Residue swaps in an antibody Fv against the Bacillales group-specific protein

The target is a group-specific protein from Bacillales.

Target sequence: MSILLKASFVYCGIEDETLLIGFADDEFETKEYVLFQKSLCIEDIPILNKVHITFNSESRSEYGGILRIILSRKLISIFLSKETARSLRVNESIDIEYDIDEKRYNTLISQFNRLNVDQEIAIEIK

Starting Fv, the first working design (VH, here HC, then VL, here LC; each chain numbered sequentially): VH: QVQLVQSGAEVKKPGASVKVSCKASGYIFESLNFHWVRQAPGQRPEWMGWILTNLDVGKYSQKFQDRVNLTRDTSASTVFMELINLRFEDTAIYYCIRALEYHPWGQGTLVTVSS VL: EIVLTQSPLSLPVTLGQPASISCRSSQDPLRSNGVTSPNWFQQRPGQSPRRLIYKVPDHISGVPDRFSGSGSGTDFTLRISRVEAEDIGVYYCMQSRNRRWTFGQGTRLEIK

Predicted complex (target, then binder):
Amino acid sequence: MSILLKASFVYCGIEDETLLIGFADDEFETKEYVLFQKSLCIEDIPILNKVHITFNSESRSEYGGILRIILSRKLISIFLSKETARSLRVNESIDIEYDIDEKRYNTLISQFNRLNVDQEIAIEIK
Amino acid sequence: QVQLVQSGAEVKKPGASVKVSCKASGYIFESLNFHWVRQAPGQRPEWMGWILTNLDVGKYSQKFQDRVNLTRDTSASTVFMELINLRFEDTAIYYCIRALEYHPWGQGTLVTVSS
Amino acid sequence: EIVLTQSPLSLPVTLGQPASISCRSSQDPLRSNGVTSPNWFQQRPGQSPRRLIYKVPDHISGVPDRFSGSGSGTDFTLRISRVEAEDIGVYYCMQSRNRRWTFGQGTRLEIK
Repeated sequence: MSILLKASFVYCGIEDETLLIGFADDEFETKEYVLFQKSLCIEDIPILNKVHITFNSESRSEYGGILRIILSRKLISIFLSKETARSLRVNESIDIEYDIDEKRYNTLISQFNRLNVDQEIAIEIK
Repeated sequence: QVQLVQSGAEVKKPGASVKVSCKASGYIFESLNFHWVRQAPGQRPEWMGWILTNLDVGKYSQKFQDRVNLTRDTSASTVFMELINLRFEDTAIYYCIRALEYHPWGQGTLVTVSS
Repeated sequence: EIVLTQSPLSLPVTLGQPASISCRSSQDPLRSNGVTSPNWFQQRPGQSPRRLIYKVPDHISGVPDRFSGSGSGTDFTLRISRVEAEDIGVYYCMQSRNRRWTFGQGTRLEIK
């Protein structure tokens, strides 16, 4: 199993009617990160309502193509379509490790369910 | 911390155009939206529109939609506001804003339209 | 378009006394996800606006506790429990429903 990112910083928040879930290797001297975004209002352009994912730069991002997420206590596994994996320049299966307390983990679960309000992604919680 | 640094002040004649840049740096977990607001002397701020940073797609206020064009350069983390066919009443400070919970506006760019 | 109407437009106060600014919205500015707008901004003389209240009733970290926001539906209030000299300036309410922003007319806070 290939670890893409060991996240020492995990973020959940809402900005400008957009849900953000972020994972970064370091909060202040970030070299690598994954960011999920979902509009919480209905957008006129349909693709903008899909879950957006970024790896390390806005040019390595895509709307949609997140097929499945397995969320575990210390690991999230993300499964991407070939097209989205190509846009991000990552493997179709990527893993992110994190070490957060139980309260923050329960929040992460809640925010991923909220991210997936349109049931776009097959989410499994272990 | 996020910093929004805008291009410097401009003096333009009526009928010309102006292009203001805004470069974001710092905090990486940002929404994809940049907003632009202007404030004429003694007036309330006026919202001009917003742009998505990853697609050149945005929404404009009805007042400005025929004269404003918002664009971006993803490689430089920079967005641009262009206003054409300038009039005397376009004299204002133009601000870029990333609508994050605790981030300030850009420092503002004074555009003066005079003959 | 959601129109915001502030009152009063000019508010002279004595240092150390409370101040209260009202903002009325022409429509409920509650966003579709249940997040309340409006926001409150302070603009000191010669400066850009700064956000005081992002989500009613919460305020931005680093903003003095003497500032508080309240309200629901279409009626919102910014309160300053004890006015200080650095509070002089113009205060604006702002709403951001569907990412389309509108601002109130502003309230100029002045020391008597």

Every structure and every binding outcome described here is computed by a model, not measured at the bench, and whether any of these designs really binds is unknown.

1. The first candidate carries HC E30L, a swap in CDR-H1 that replaces an acidic side chain with a greasy one. It is predicted to be advantageous and becomes the working design. In the starting Fv, E30 only brushes the target's L20, L35 and Q37. With leucine in place, the backbone of residue 30 forms a hydrogen bond to Q37. A likely reason for the gain is that leucine, being uncharged and nonpolar, sits more comfortably near L20 and L35 than glutamate does.

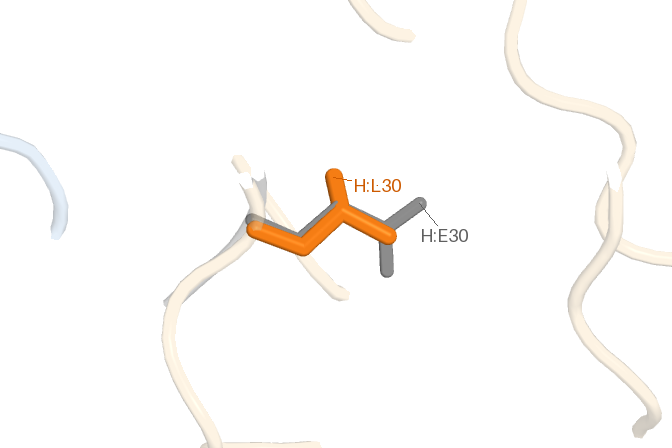
Close-up of HC E30L, with the old side chain in gray and the new one in orange; target residues would be blue, but none is close enough to be drawn. Here and below, any dashes link polar atoms that lie close in one sampled model; some don't hold up in repeat predictions, and the text doesn't count them.

2. The next candidate tests HC L32H, also in CDR-H1. The model ranks it far lower, and the working design is unchanged. L32 makes a backbone hydrogen bond to Q37 and packs its side chain against H52 of the target. For H32 the model offers no pose it can trust, so the contacts cannot show what goes wrong. One plausible inference is that histidine, more polar than leucine, is a poorer filler for this spot.

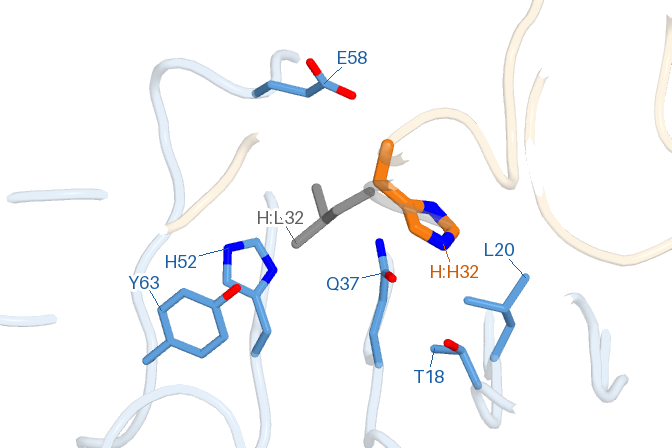
Close-up of HC L32H, the variant laid onto the earlier design's pose, with target residues T18, L20, Q37, H52, E58 and Y63.

3. LC S37L places a larger, greasy residue in CDR-L1. By the model, this candidate is much less likely to bind, and the working design stays as it is. Neither S37 nor L37 holds a steady contact with the target, so any effect must be indirect. Elsewhere, HC F29 loses its packing on Y11, HC L30 its backbone hydrogen bond to Q37, and HC L32 its packing on H52. In exchange, HC A99 packs on D16, HC L100 on E15, and LC R99 forms a salt bridge with D16. Why a residue without target contacts should matter so much is not explained by this mixed picture.

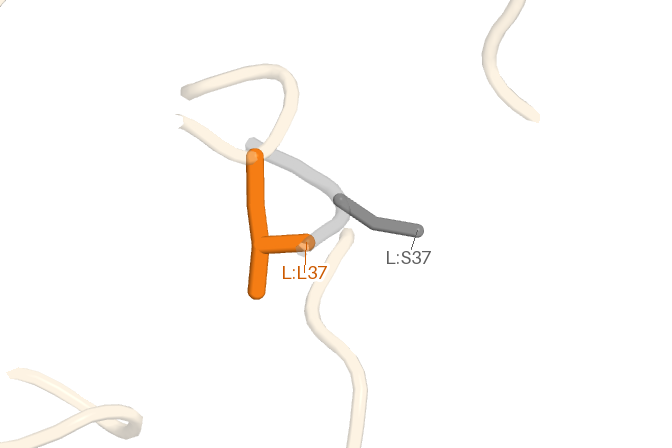
Close-up of LC S37L, with no target residue close enough to be drawn.

4. HC R98D reverses the charge at a position in CDR-H3. The result is a large predicted loss, and the swap is not kept. R98 forms a salt bridge with the target's E58, whereas D98 has no steady contact and the whole pose shifts. HC F29 gives up its packing on Y11 and F23, and the backbone hydrogen bond from HC L30 to Q37 goes too, despite new packing by HC L30 on Y11, HC L32 on L35 and HC A99 on D16. The simplest inference is charge: aspartate cannot pair with a glutamate and would tend to be repelled by it.

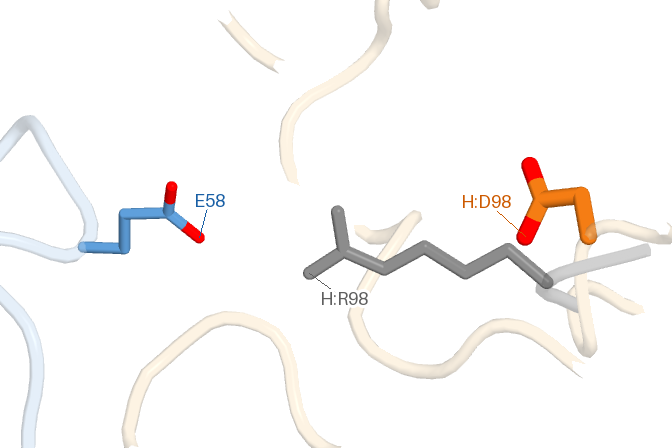
Close-up of HC R98D, with target residue E58.

5. HC L52Y brings a large aromatic residue into CDR-H2. This candidate ranks lower, though not drastically, and the working design stands. Locally the swap looks productive: L52 packs on L48 alone, while Y52 packs on both E43 and L48 and hydrogen-bonds to E43. HC L55 also gains packing on L48, and HC A99 on D16. The costs appear elsewhere, where HC H35 no longer packs on D16, HC E101 no longer packs on E15, and LC N33 loses a backbone hydrogen bond to R114. The bulk of tyrosine may disturb the fit, but the contacts do not prove it.

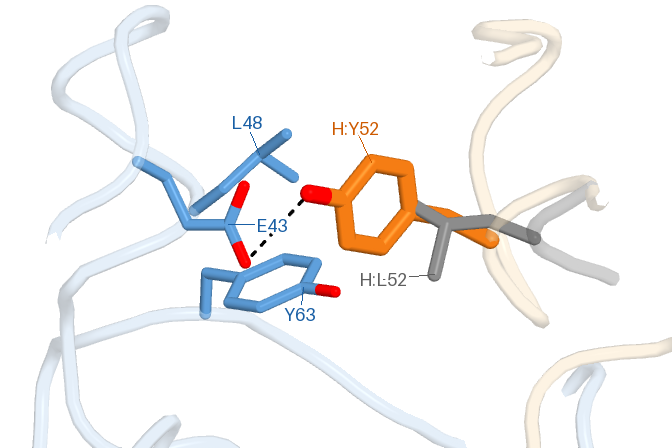
Close-up of HC L52Y, with target residues E43, L48 and Y63.

6. HC L100P changes a residue in CDR-H3. It is predicted to be strongly damaging and is dropped. L100 merely grazes E15, and P100 grazes E15, D16 and L20, so the direct contacts do not account for the result. The visible losses are in other parts of the heavy chain: F29 stops packing on L35, L30 loses its backbone hydrogen bond to Q37, and H35 stops packing on D16.

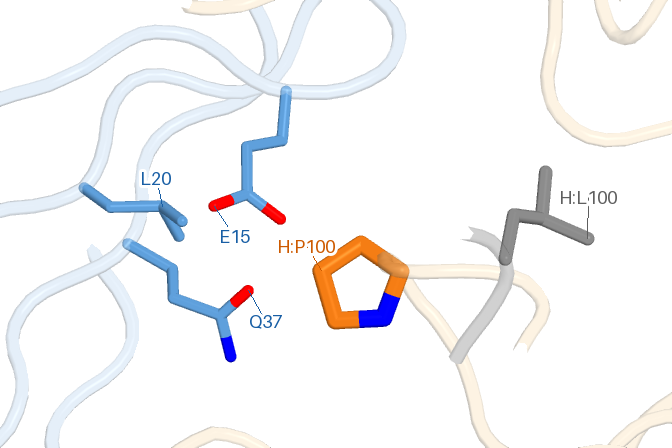
Close-up of HC L100P, the old binder laid onto the new pose, with target residues E15, L20 and Q37.

7. Two swaps come together here: HC Y27F in CDR-H1 and LC R99N in CDR-L3. The pair is predicted to diminish binding severely, and neither is carried forward. Y27 makes only slight contact with F9 and Y11. R99 does far more: its side chain hydrogen-bonds to the backbone of D16 and E17 and to T18 and S39, packs on D16, and forms a salt bridge with E43. Neither new residue has a trustworthy pose. Asparagine is shorter and uncharged, so it cannot replace the salt bridge, which may explain much of the loss, but the two swaps are not separated.

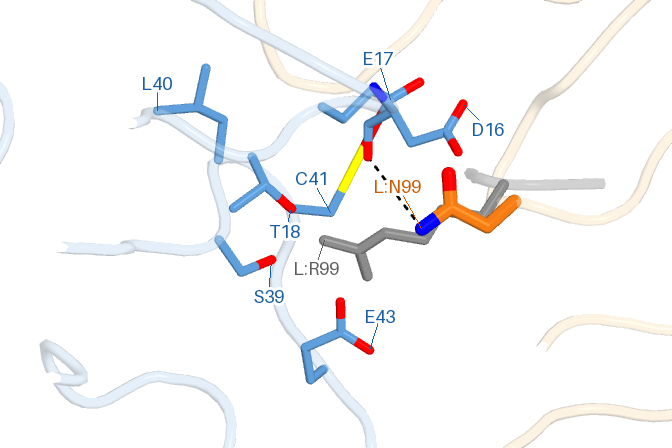
Close-up of LC R99N, with target residues D16, E17, T18, S39, L40, C41 and E43.

8. Another pair follows, HC R98I in CDR-H3 with LC R99S in CDR-L3. The candidate ranks far below the working design, which remains in place. Both swaps remove an arginine that has an acidic partner, E58 for HC R98 and E43 for LC R99, and LC R99 also has its hydrogen bonds to lose. The model finds no dependable pose for I98 or S99. Since neither replacement is charged, both salt bridges would be forfeited; how the loss divides between them is unknown.

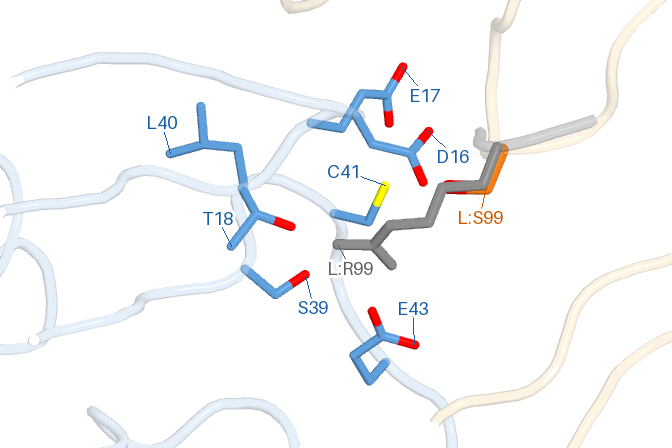
Close-up of LC R99S, the variant laid onto the earlier design's pose, with target residues D16, E17, T18, S39, L40, C41 and E43.

9. HC S31F exchanges a small polar residue in CDR-H1 for a large aromatic one. The model expects much weaker binding, and serine is retained. S31 lightly touches E15, D16, T18, L20 and Q37, so it has target residues close by on several sides. No reliable pose emerges for F31. Size is the likeliest problem, since phenylalanine needs far more room than serine.

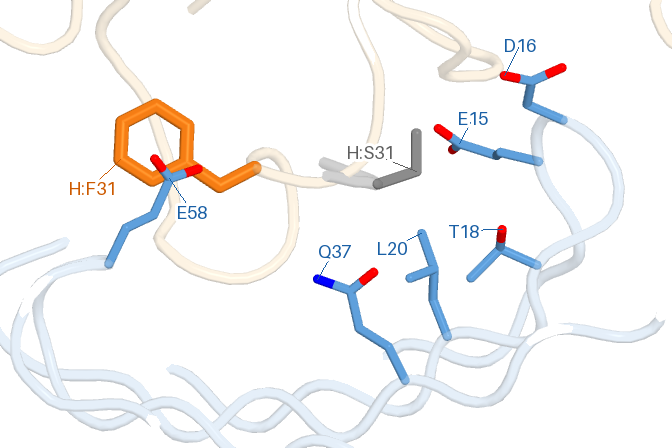
Close-up of HC S31F, the variant laid onto the earlier design's pose, with target residues E15, D16, T18, L20, Q37 and E58.

10. HC L52D returns to the CDR-H2 position where tyrosine was tried, now with a compact acidic residue. It gives a predicted gain and joins HC E30L in the working design. L52 packs on L48; D52 keeps that contact, adds packing on Y63 and forms a hydrogen bond to Y63. Nearby, HC L32 now packs on Y63, HC W50 on E43 and HC N54 on H52, while LC N33 loses its backbone hydrogen bond to R114. Aspartate probably helps by being polar enough to bond with Y63 while avoiding tyrosine's bulk.

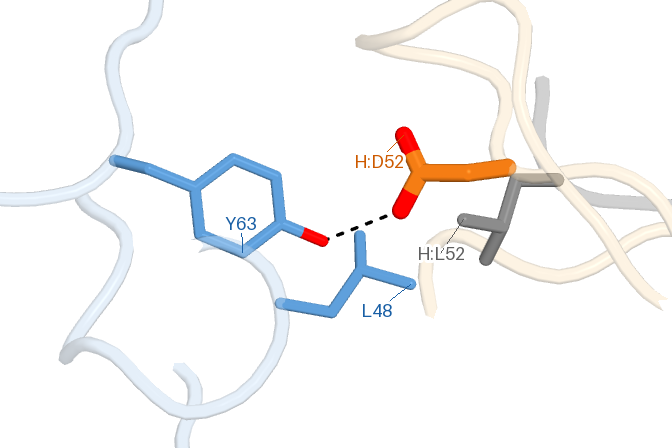
Close-up of HC L52D, with target residues L48 and Y63.

11. LC R31S trims a long, positively charged side chain in CDR-L1. The swap is predicted to be tolerated, with binding about level, and the working design keeps R31. Both R31 and S31 pack on E17, and the variant regains the LC N33 backbone hydrogen bond to R114. Arginine forms no salt bridge here, which may be why losing its charge costs so little.

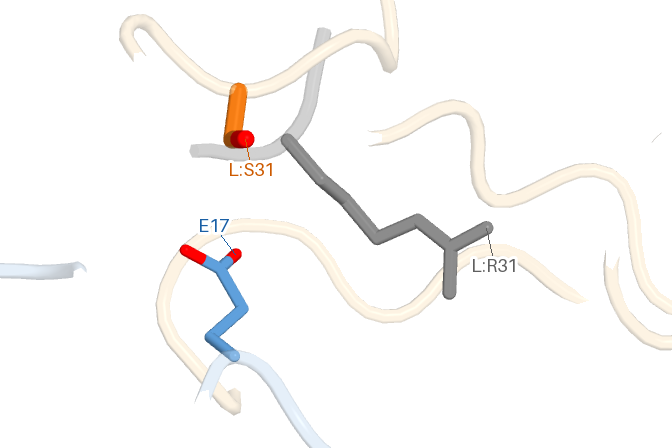
Close-up of LC R31S, with target residue E17.

12. This candidate combines HC A99G in CDR-H3 with LC N33D in CDR-L1. Together they are predicted to boost binding, and both enter the working design. Residue 99 barely changes its role, lightly touching E15 before and after. LC N33 packs on I14, while D33 packs on I14, E17 and L40. LC S32 exchanges a hydrogen bond to E17 for packing on C41, and LC R99 gains a backbone hydrogen bond to E17 but stops packing on C41. D33 also lies close to E17, a like charge that should count against it, so the extra packing may outweigh some repulsion. No variant shows which swap matters more.

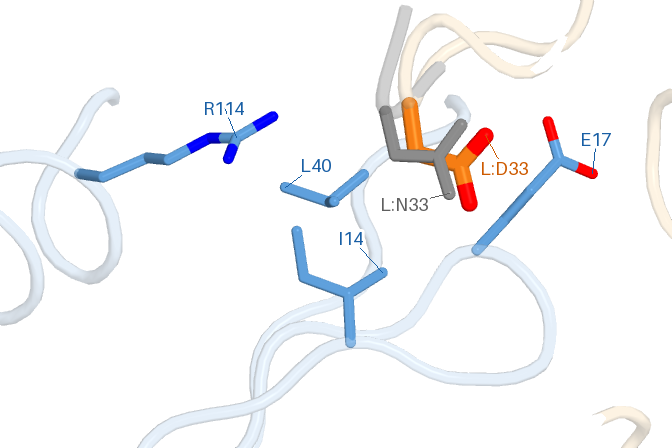
Close-up of LC N33D, with target residues I14, E17, L40 and R114.

13. HC S31T and HC L32H are neighboring swaps in CDR-H1. The pair is less likely to bind, by the model, and the working design holds. S31 packs on E15 and T18, but T31 has no steady contact. L32 has its backbone hydrogen bond to Q37 and packs on Q37, H52 and Y63, whereas H32 only skims L35. The rest of the loop rearranges: Y27 packs on E27, F29 on T30 and L30 on Y11, while I28 leaves T30 and Y33 and F29 leaves Y11. Losing leucine's nonpolar packing is a reasonable suspect, as with L32H alone, but this pair does not isolate it.

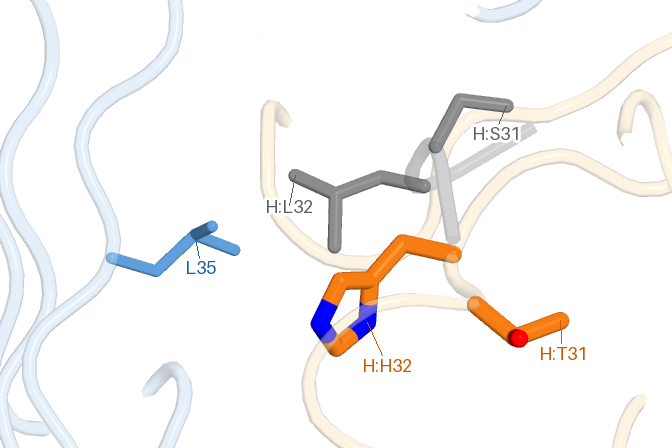
Close-up of HC S31T and HC L32H, the old binder laid onto the new pose, with target residue L35.

14. HC S31T is now tried by itself. Predicted binding is essentially unchanged, and the working design keeps serine. S31 packs on E15 and T18, and T31 on E15 and L20, one contact traded for another. Threonine is only slightly larger than serine and still polar, which fits its acceptance where phenylalanine fails. The result also suggests that L32H accounts for most of the pair's predicted loss.

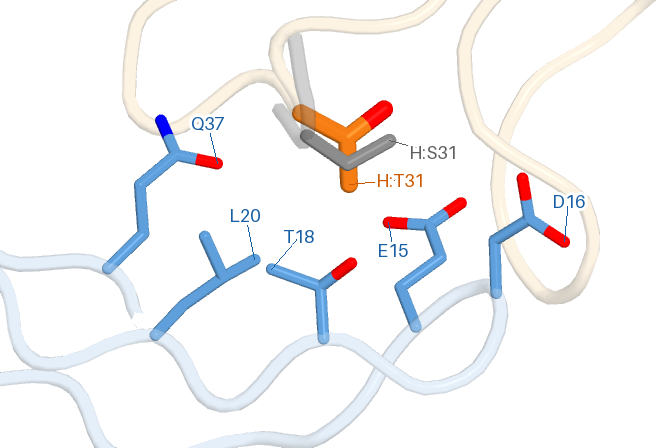
Close-up of HC S31T, with target residues E15, D16, T18, L20 and Q37.

The best design overall carries HC E30L, HC L52D, HC A99G and LC N33D. It ranks far above the starting Fv, and the model is confident in its interface.

Final Fv (VH, then VL): VH: QVQLVQSGAEVKKPGASVKVSCKASGYIFLSLNFHWVRQAPGQRPEWMGWIDTNLDVGKYSQKFQDRVNLTRDTSASTVFMELINLRFEDTAIYYCIRGLEYHPWGQGTLVTVSS VL: EIVLTQSPLSLPVTLGQPASISCRSSQDPLRSDGVTSPNWFQQRPGQSPRRLIYKVPDHISGVPDRFSGSGSGTDFTLRISRVEAEDIGVYYCMQSRNRRWTFGQGTRLEIK

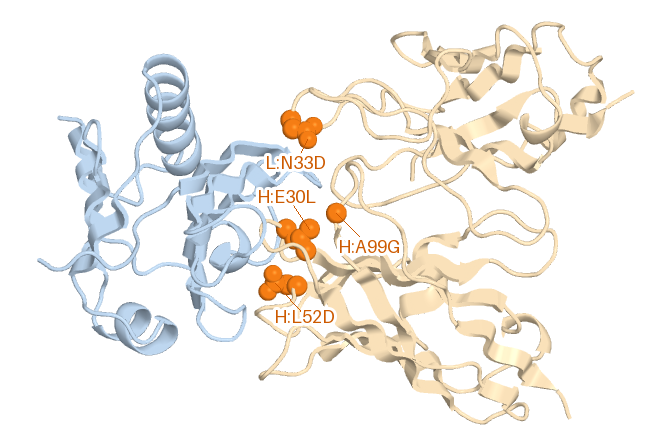
The whole final complex, with the target in pale blue, the binder in pale orange, and the side chains that differ from the start as orange spheres.

What this target wants from a binder

The predictions favor positive charge opposite the target's acidic residues. HC R98 pairs with E58, and LC R99 pairs with E43 while hydrogen-bonding around D16 to T18 and S39. Replacing R98 with aspartate is predicted to be highly damaging; isoleucine there, and asparagine or serine at LC 99, fare as badly, but only in paired swaps. HC K59, never varied, also pairs with E43. Positive charge is not needed everywhere, since LC R31 can become serine at little predicted cost.

In CDR-H1, the predictions favor leucine at HC 30 and HC 32, and a small polar residue at HC 31, where serine and threonine serve equally and phenylalanine does not. HC F29 packs into a largely greasy patch including F9, Y11, F23 and L35; it was never swapped, so its importance is inferred from contacts alone.

At HC 52, a compact residue that can hydrogen-bond to Y63 is favored over leucine or bulky tyrosine. Aspartate at LC 33 and glycine at HC 99 are favored only as a pair. The predictions advise against proline at HC 100 and leucine at LC 37, though the contacts do not say why. Extra local contacts are no guarantee either: Y52 gains several and still ranks lower.